# An antibody Fv against a Clostridiales HPr domain

The target is an HPr domain-containing protein from a Clostridiales bacterium; the sequence shown may be just one domain of it.

Target: MRELYVTLPDVQRVQKFVSTLTKLNGDFELVSGGHVLDARSLMGIFTLDLAHPILLRVYDESQPNINAMRPFLADGEEEIR

Starting Fv: VH: EVQLQQSGAELVKAGASVKLSCPASGLSITDAEIHWVKQRPEQGLEWIGRIIPLFGDTKFDPKFQGKATITADTSSNTAYLQLSSLTSEDTAVYYCARKFNFGFDYWGQGTTLTVSS VL: DIQMTQSSSSFSVSLGDRVTITCKATEDIRVGLAWYQQKPGSAPRLLISGASNLQTGVPSRFSGSGSGKDYTLSITSLQTEDVATYYCQQSAYNSYTFGGGTKLEIK

Predicted starting complex, target first:
């Protein structure tokens, strides 16, 4: 399991994020304010505080899954590992 | 209150096609993720596929590729399942359901399809 | 493709029993696991999502647990209204596969 921070600041970014994830296999969770959501849940994501970076859990750490997340990473996330 | 009000029972001849409807109230299907599930008594629940109308995006179980078509009409707030080239194996109850988070939290009552020779 | 196996197709049970239904996946599905109850002539009812999250309106005698490939639904004091068929389902993989179901019967 890999933990990454993503930014989803507007509706267009959320839609692209969900559309990307619906083509992938494996579990993806968003964690915010004590809530854990399926990251593929468009309606669920709009219940979160999108003004701040959100923790993403990637359970299937395959290279396609990790690469697909790169456009959505919060600043500095790639520098950590 | 959220409701998925499925169409009534259908009796259809083998070789024909049928289109089953899933009108929604209390939610907009545009933003929803709508799934279809087949149930035969001997086989339990089988996932057919789903649509996310906002993206125009569909996905199917490989068993239903070429058999099933899933569409939505956002102006009537209705999802549809079309089954082609019907056989006796298609005799079943068909459910529509909304996925929210990690579960199907709202289900239609089901439409019974009977395929006659 | 993910296969979901429920260990028994039926149980003979008595009122007040503790009942445990197991579900095994062919791959790790950690968060994409749901449990449904279905009574004859009715649609399935979601009991538990995310392996352990009890749904609103579901009695607290129901609980879910598990991780990896192995998951459990427990009923801790069987009531007459709990006599039904129970299904697990995974959504970690884009086939949303159901288990074969487990029917509870009064002996």
């Amino acid at each position: 399991m890999r933990e990454l921070y993503v930014t989803l600041p507007d509706v267009q970014r959320v839609q692209k994020f969900v559309s990307t994830l619906t083509k992938l296999n494996g579990d993806f969770e968003l964690v915010s304010g004590g809530h854990v959501l399926d990251a593929r849940s468009l309606m669920g994501i709009f219940t979160l505080d999108l003004a701040h970076p959100i923790l993403l859990r990637v359970y299937d750490e395959s290279q396609p899954n990790i690469n697909a997340m790169r456009p959505f990473l919060a600043d500095g996330e790639e520098e950590i590992r | 209150e959220v409701q998925l009000q499925q169409s009534g029972a259908e009796l259809v001849k083998a070789g024909a096609s049928v289109k089953l409807s899933c009108p929604a109230s209390g939610l907009s299907i545009t933003d929803a993720e709508i799934h279809w599930v087949k149930q035969r008594p001997e086989q339990g629940l089988e996932w057919i596929g789903r649509i996310i109308p906002l993206f125009g995006d569909t996905k199917f179980d490989p068993k239903f590729q070429g058999k099933a078509t899933i569409t939505a009409d956002t102006s009537s707030n209705t999802a549809y399942l079309q089954l082609s080239s019907l056989t006796s194996e298609d005799t079943a109850v068909y459910y529509c359901a909304r996925k929210f988070n990690f579960g199907f939290d709202y289900w239609g009552q089901g439409t019974t399809l009977t395929v006659s020779s | 493709d993910i296969q979901m196996t429920q260990s028994s197709s039926s149980f003979s049970v008595s009122l007040g029993d503790r009942v445990t239904i197991t579900c095994k996946a062919t791959e790790d599905i950690r968060v994409g696991l749901a449990w449904y109850q279905q009574k004859p002539g009715s649609a399935p009812r979601l009991l538990i999502s995310g392996a352990s999250n009890l749904q609103t309106g579901v009695p607290s005698r129901f609980s879910g647990s598990g991780s990896g490939k192995d998951y459990t639904l427990s009923i801790t004091s069987l009531q007459t209204e709990d006599v039904a068929t129970y299904y697990c389902q995974q959504s970690a993989y884009n086939s949303y596969t159901f288990g074969g179901g487990t029917k509870l019967e009064i002996k």

The site spans helical residues (Q15, V18, S19, T22, K23, L42, M43, G44, F46), strand residues (F28, E29, V36, L37, D38) and loop residues (N25, G26, D27, R40, S41, Y59). Target residues carry no prefix, while H: and L: mark the antibody's heavy and light chains, each numbered sequentially.

All structures and rankings here are predictions, with no binding measurements behind them. Each mutant is built on and compared with the incumbent, the best design so far, which is initially the starting Fv.

## 1. H:F55V and H:D57A

This CDR-H2 mutant ranks worse. In the incumbent, H:F55 rests on helical Q15, V18 and S19, while H:D57 hydrogen-bonds to T22. Valine has less reach and alanine cannot make that bond. No reliable pose emerges, and either replacement could be responsible.

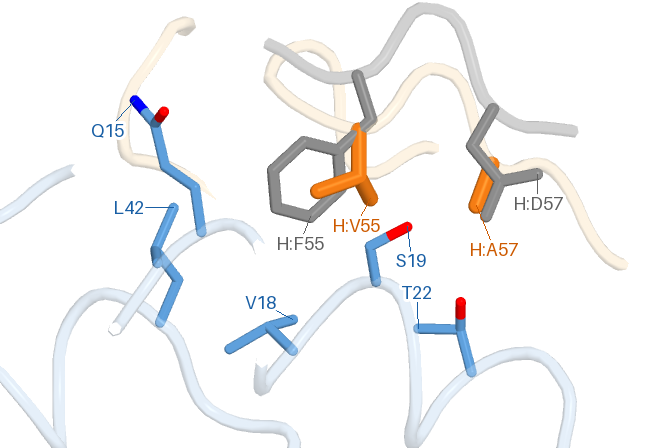
H:F55V and H:D57A near Q15, V18, S19 and T22, with old side chains gray, new ones orange and target residues blue. In every panel, a dashed line is a polar contact in that particular model; the discussion ignores those that don't recur across predictions.

## 2. L:R30V and L:G32R

Together, these CDR-L1 replacements rank worse. L:R30 originally lies against Y59, and L:G32 just grazes D27. The mutant shortens one side chain and adds a long, charged one where there was none. Its placement is uncertain, so any new contacts are unknown.

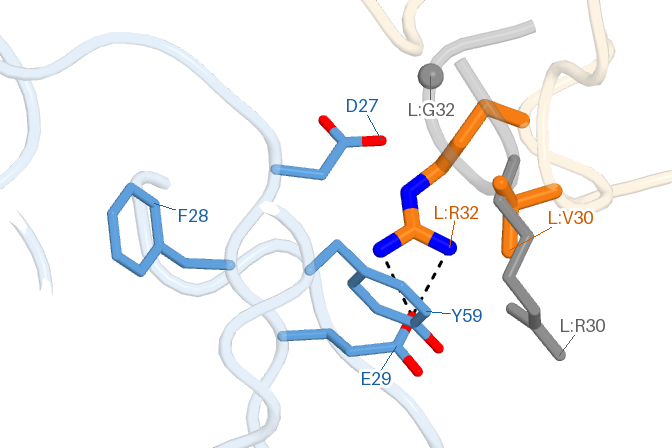
L:R30V and L:G32R beside target D27, F28, E29 and Y59.

## 3. H:K99G

Replacing this CDR-H3 lysine with glycine gives a worse rank. H:K99 forms a salt bridge with D38, and without it the Fv has no dependable pose. The charge pair probably helps anchor the loop, although glycine's flexibility could also contribute to the loss.

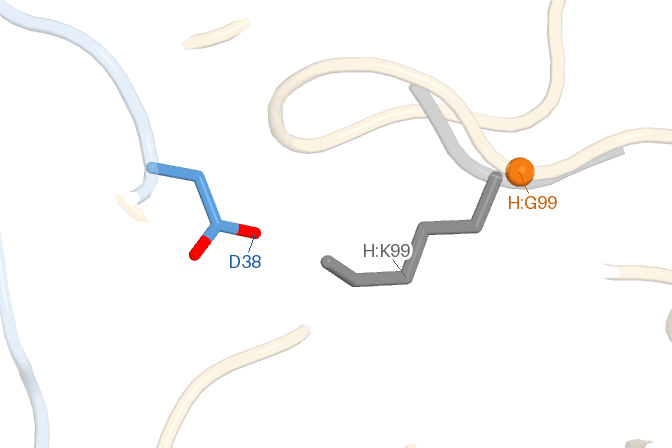
H:K99G opposite target D38.

## 4. H:F102V

Valine at this CDR-H3 position ranks worse than phenylalanine. The original ring lies across E29, L37 and D38 on the target's strands, whereas the mutant cannot be placed with confidence. A short, branched side chain is presumably too small to cover this surface.

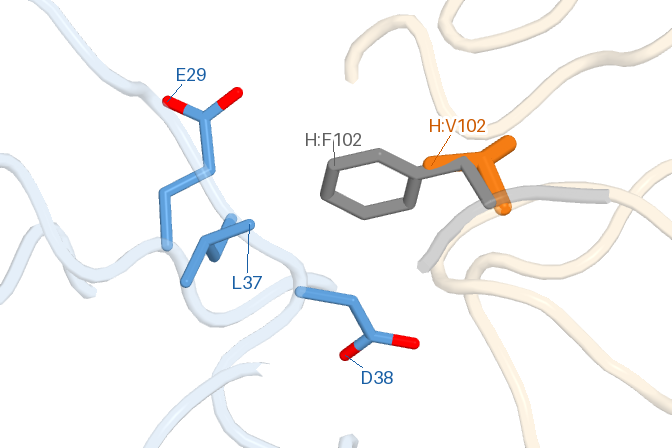
H:F102V, laid onto the earlier design's pose, with target E29, L37 and D38.

## 5. H:D31S and L:S91D

The pair ranks worse, leaving the starting Fv as incumbent. H:D31 in CDR-H1 contacts M43, and L:S91 in CDR-L3 brushes R40. An aspartate near that arginine might seem attractive, but the mutant yields no trustworthy pose in which to see a salt bridge. The two effects cannot be separated.

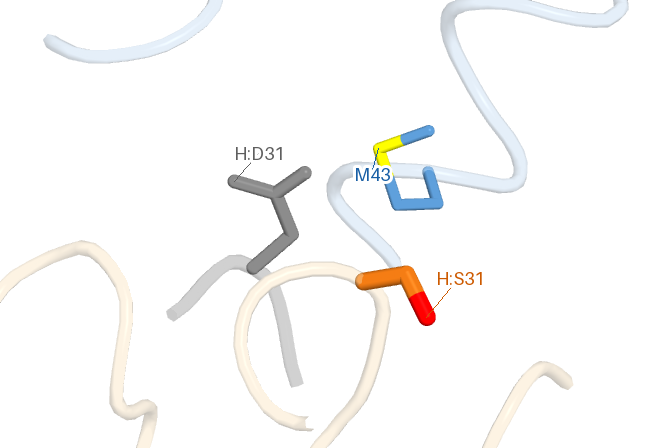
H:D31S next to target M43.

## 6. H:D31L and H:F102W

This mutant ranks better and becomes the incumbent. H:W102 keeps the contacts with E29, L37 and D38 and extends to V36, as suits a larger ring. H:L31 only skims L42 and M43, but removes a charge from beside these nonpolar residues. Either replacement may account for the gain.

Elsewhere, H:L54 reaches L42, L:R30 gains packing and a backbone hydrogen bond with D27, and L:V31 leaves Y59.

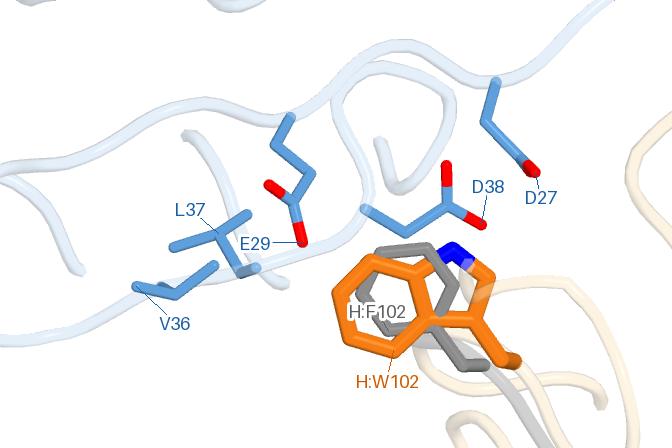
H:F102W among target D27, E29, V36, L37 and D38.

## 7. H:R50Y and H:F55D

With both CDR-H2 replacements, the design ranks far worse. H:R50 has only marginal contact with T22, whereas H:F55 covers Q15, V18 and S19. The mutant has no credible pose. Putting a carboxylate against nonpolar V18 is a plausible cost, though the tyrosine may share the blame.

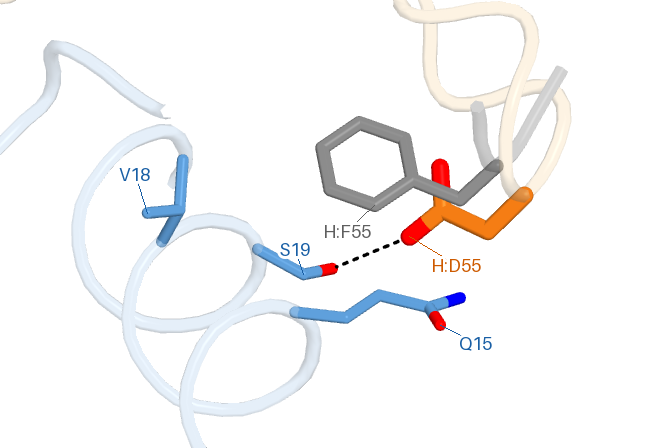
H:F55D facing target Q15, V18 and S19.

## 8. L:R30P

Proline ranks better and is carried forward. L:P30 still packs against D27 and Y59, although the backbone hydrogen bond from this position to D27 disappears. Proline restricts backbone motion and may hold CDR-L1 in a suitable shape.

Meanwhile, L:V31 regains Y59, H:I52 meets T22, and H:K59 takes over from L:N94 in hydrogen-bonding to the T22 backbone. H:L54 loses L42. These shifts may also contribute.

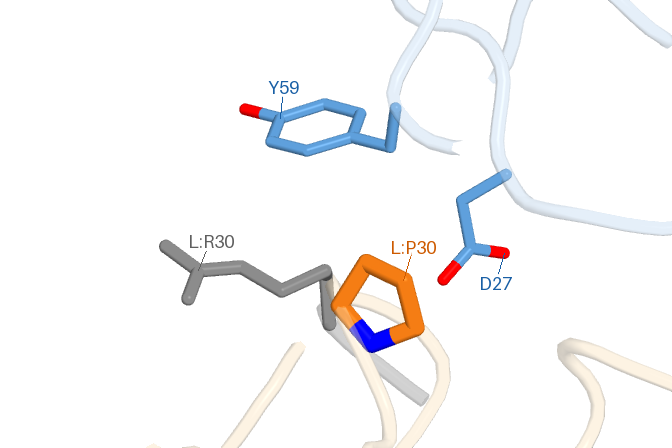
L:R30P against target D27 and Y59.

## 9. H:N101L

The mutant ranks far worse. H:N101 in CDR-H3 sits against D38 and hydrogen-bonds to its backbone. Leucine is similar in size but lacks the polar amide, and no convincing pose is found. This suggests that the position needs a hydrogen-bonding group as well as the right bulk.

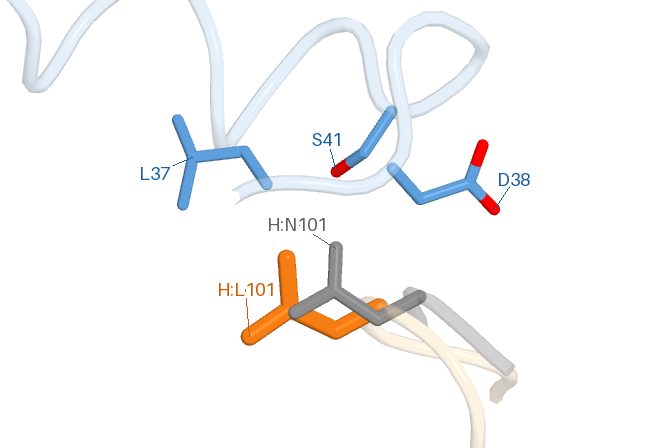
H:N101L near target L37, D38 and S41.

## 10. H:R50Y

On its own, this replacement ranks worse. Tyrosine, like arginine, scarcely reaches T22, so direct contact explains little. Around it, H:I52 loses T22, H:L54 trades Q15 for L42, and H:F55 loses S19, while L:N94 regains its bond to the T22 backbone. The arginine may help indirectly, by supporting the arrangement of CDR-H2.

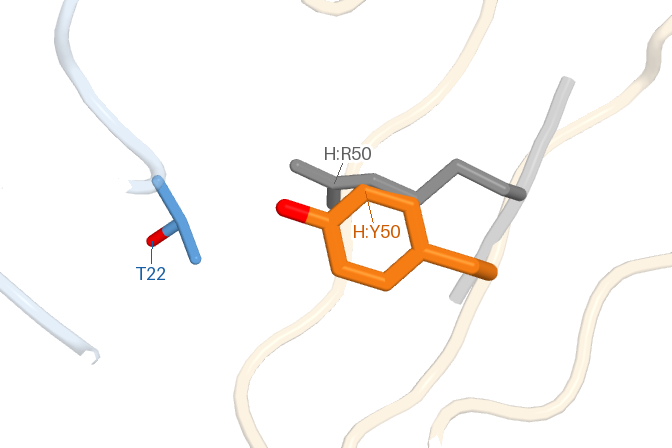
H:R50Y beside target T22.

## 11. H:L31H and H:N101S

A worse rank follows these two replacements. H:H31 is as peripheral to L42 and M43 as the leucine. H:S101 preserves the hydrogen bond to the D38 backbone and adds one from its own backbone to S41, but no longer packs on D38. L:N94 also loses its backbone bond to N25. Serine may be too small, though the histidine's effect is not isolated.

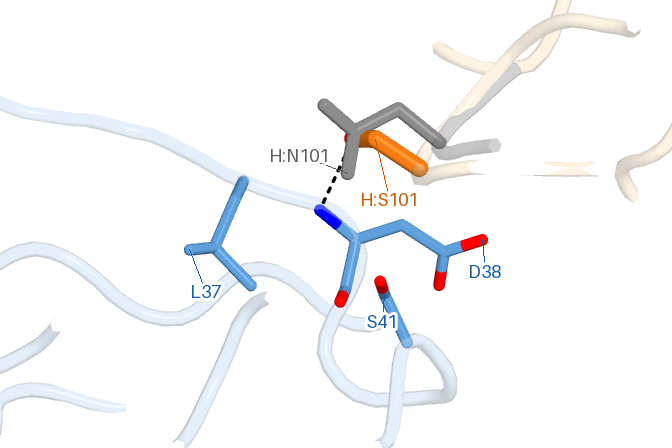
H:N101S with target L37, D38 and S41.

## 12. L:G32R and H:L31I

The combination ranks worse. H:I31 packs more fully than leucine, against L42, M43 and F46. L:R32 exchanges glycine's backbone hydrogen bond to D27 for packing and salt bridges with D27 and E29. Contacts also appear between H:L54 and L42, and between L:N94 and both T22 and R40.

However, H:D57 and H:K59 lose their hydrogen bonds to T22, and L:P30 leaves Y59. The new contacts seem to come at the expense of the established fit.

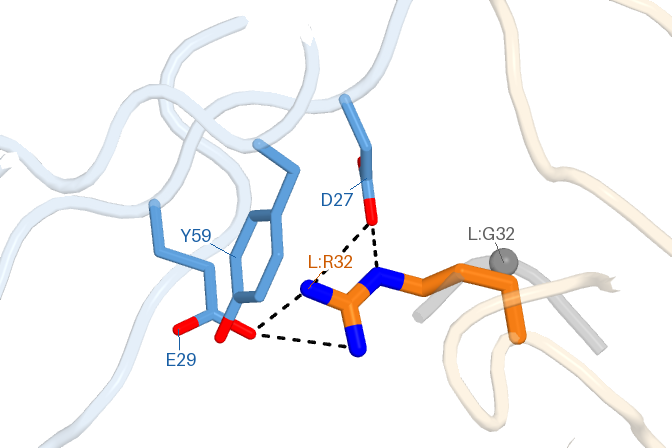
L:G32R among target D27, E29 and Y59.

## 13. H:N101L and L:V31N

This mutant ranks far worse. H:L101 contacts L37 but gives up both packing and hydrogen bonding with D38. In CDR-L1, L:N31 bonds to E29, forfeiting valine's packing on D27, E29 and Y59 and its backbone bond to D27.

The backbone bonds from L:G32 to D27 and L:A92 to G26 vanish too, and L:N94 replaces H:K59 at T22. Since H:N101L alone is comparably damaging, the cost of L:V31N remains unclear.

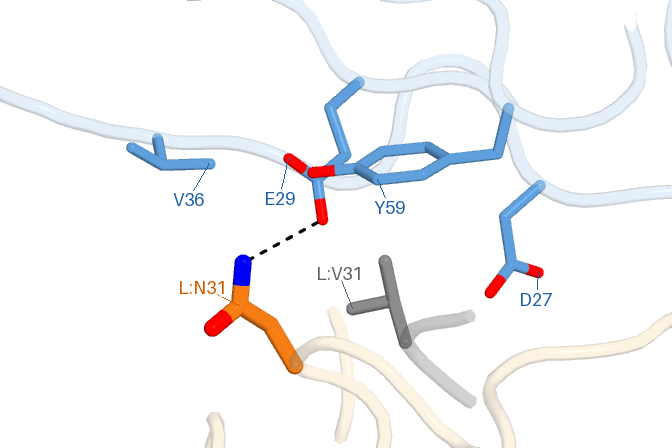
L:V31N near target D27, E29, V36 and Y59.

## 14. H:L31I and H:F55Y

Against the incumbent, this pair ranks far worse. H:I31 turns a glancing contact with L42 and M43 into packing. H:Y55 keeps V18 and S19, adds T22, and hydrogen-bonds to the Q15 backbone instead of packing on that residue. These contacts do not explain the drop. Burying a hydroxyl may be costly, but the isoleucine could also be responsible.

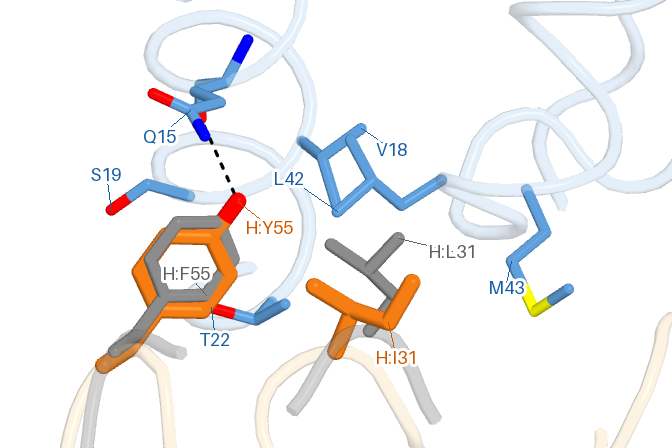
H:L31I and H:F55Y with target Q15, V18, S19, T22, L42 and M43.

## 15. H:F55L

Leucine ranks better and is retained. H:L55 keeps Q15 and V18 and exchanges S19 for L42. Neighboring H:L54 also reaches L42, while H:I52 loses T22. A flexible aliphatic side chain probably fits the nonpolar surface of V18 and L42 better than a flat ring does.

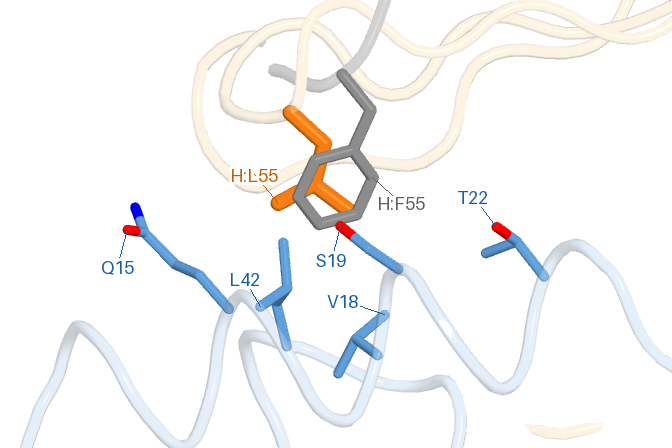
H:F55L against target Q15, V18, S19, T22 and L42.

## The resulting design

The best design carries H:D31L, H:F55L, H:F102W and L:R30P. It ranks far better than the starting Fv, and its interface is predicted with confidence.

Final Fv: VH: EVQLQQSGAELVKAGASVKLSCPASGLSITLAEIHWVKQRPEQGLEWIGRIIPLLGDTKFDPKFQGKATITADTSSNTAYLQLSSLTSEDTAVYYCARKFNWGFDYWGQGTTLTVSS VL: DIQMTQSSSSFSVSLGDRVTITCKATEDIPVGLAWYQQKPGSAPRLLISGASNLQTGVPSRFSGSGSGKDYTLSITSLQTEDVATYYCQQSAYNSYTFGGGTKLEIK

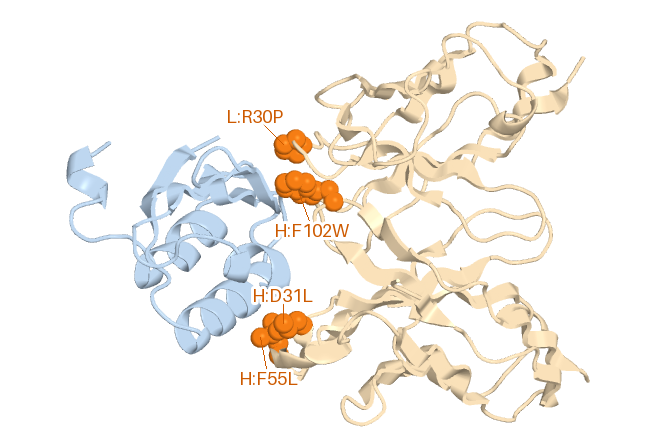
The final complex, with the target pale blue, the Fv pale orange and side chains that differ from the start as orange spheres.

## What the target wants from a binder

At the strands, the predictions favor a positive charge at H:99 to pair with D38, asparagine at H:101 to bond to its backbone, and a large aromatic at H:102 over E29, L37 and D38.

At the helices, they favor nonpolar packing, with leucines at H:54 and H:55 against Q15 and L42, and H:F100 on M43 and G44. Polar H:D57 and H:K59 supply hydrogen bonds to T22. Leucine at H:31 is peripheral, and its own contribution is unresolved.

Along the N25–D27 loop, the favored light chain places compact L:P30 and L:V31 against D27 and Y59, with backbone hydrogen bonds from L:V31, L:G32, L:A92 and L:N94.

The predictions argue against H:K99G, H:N101L, H:F102V and H:R50Y, each unfavorable alone. Arginine at L:32, isoleucine at H:31, and valine, aspartate or tyrosine at H:55 warrant caution, although they appear only in paired replacements. Added salt bridges or hydrogen bonds do not ensure a better rank, particularly when established contacts are lost.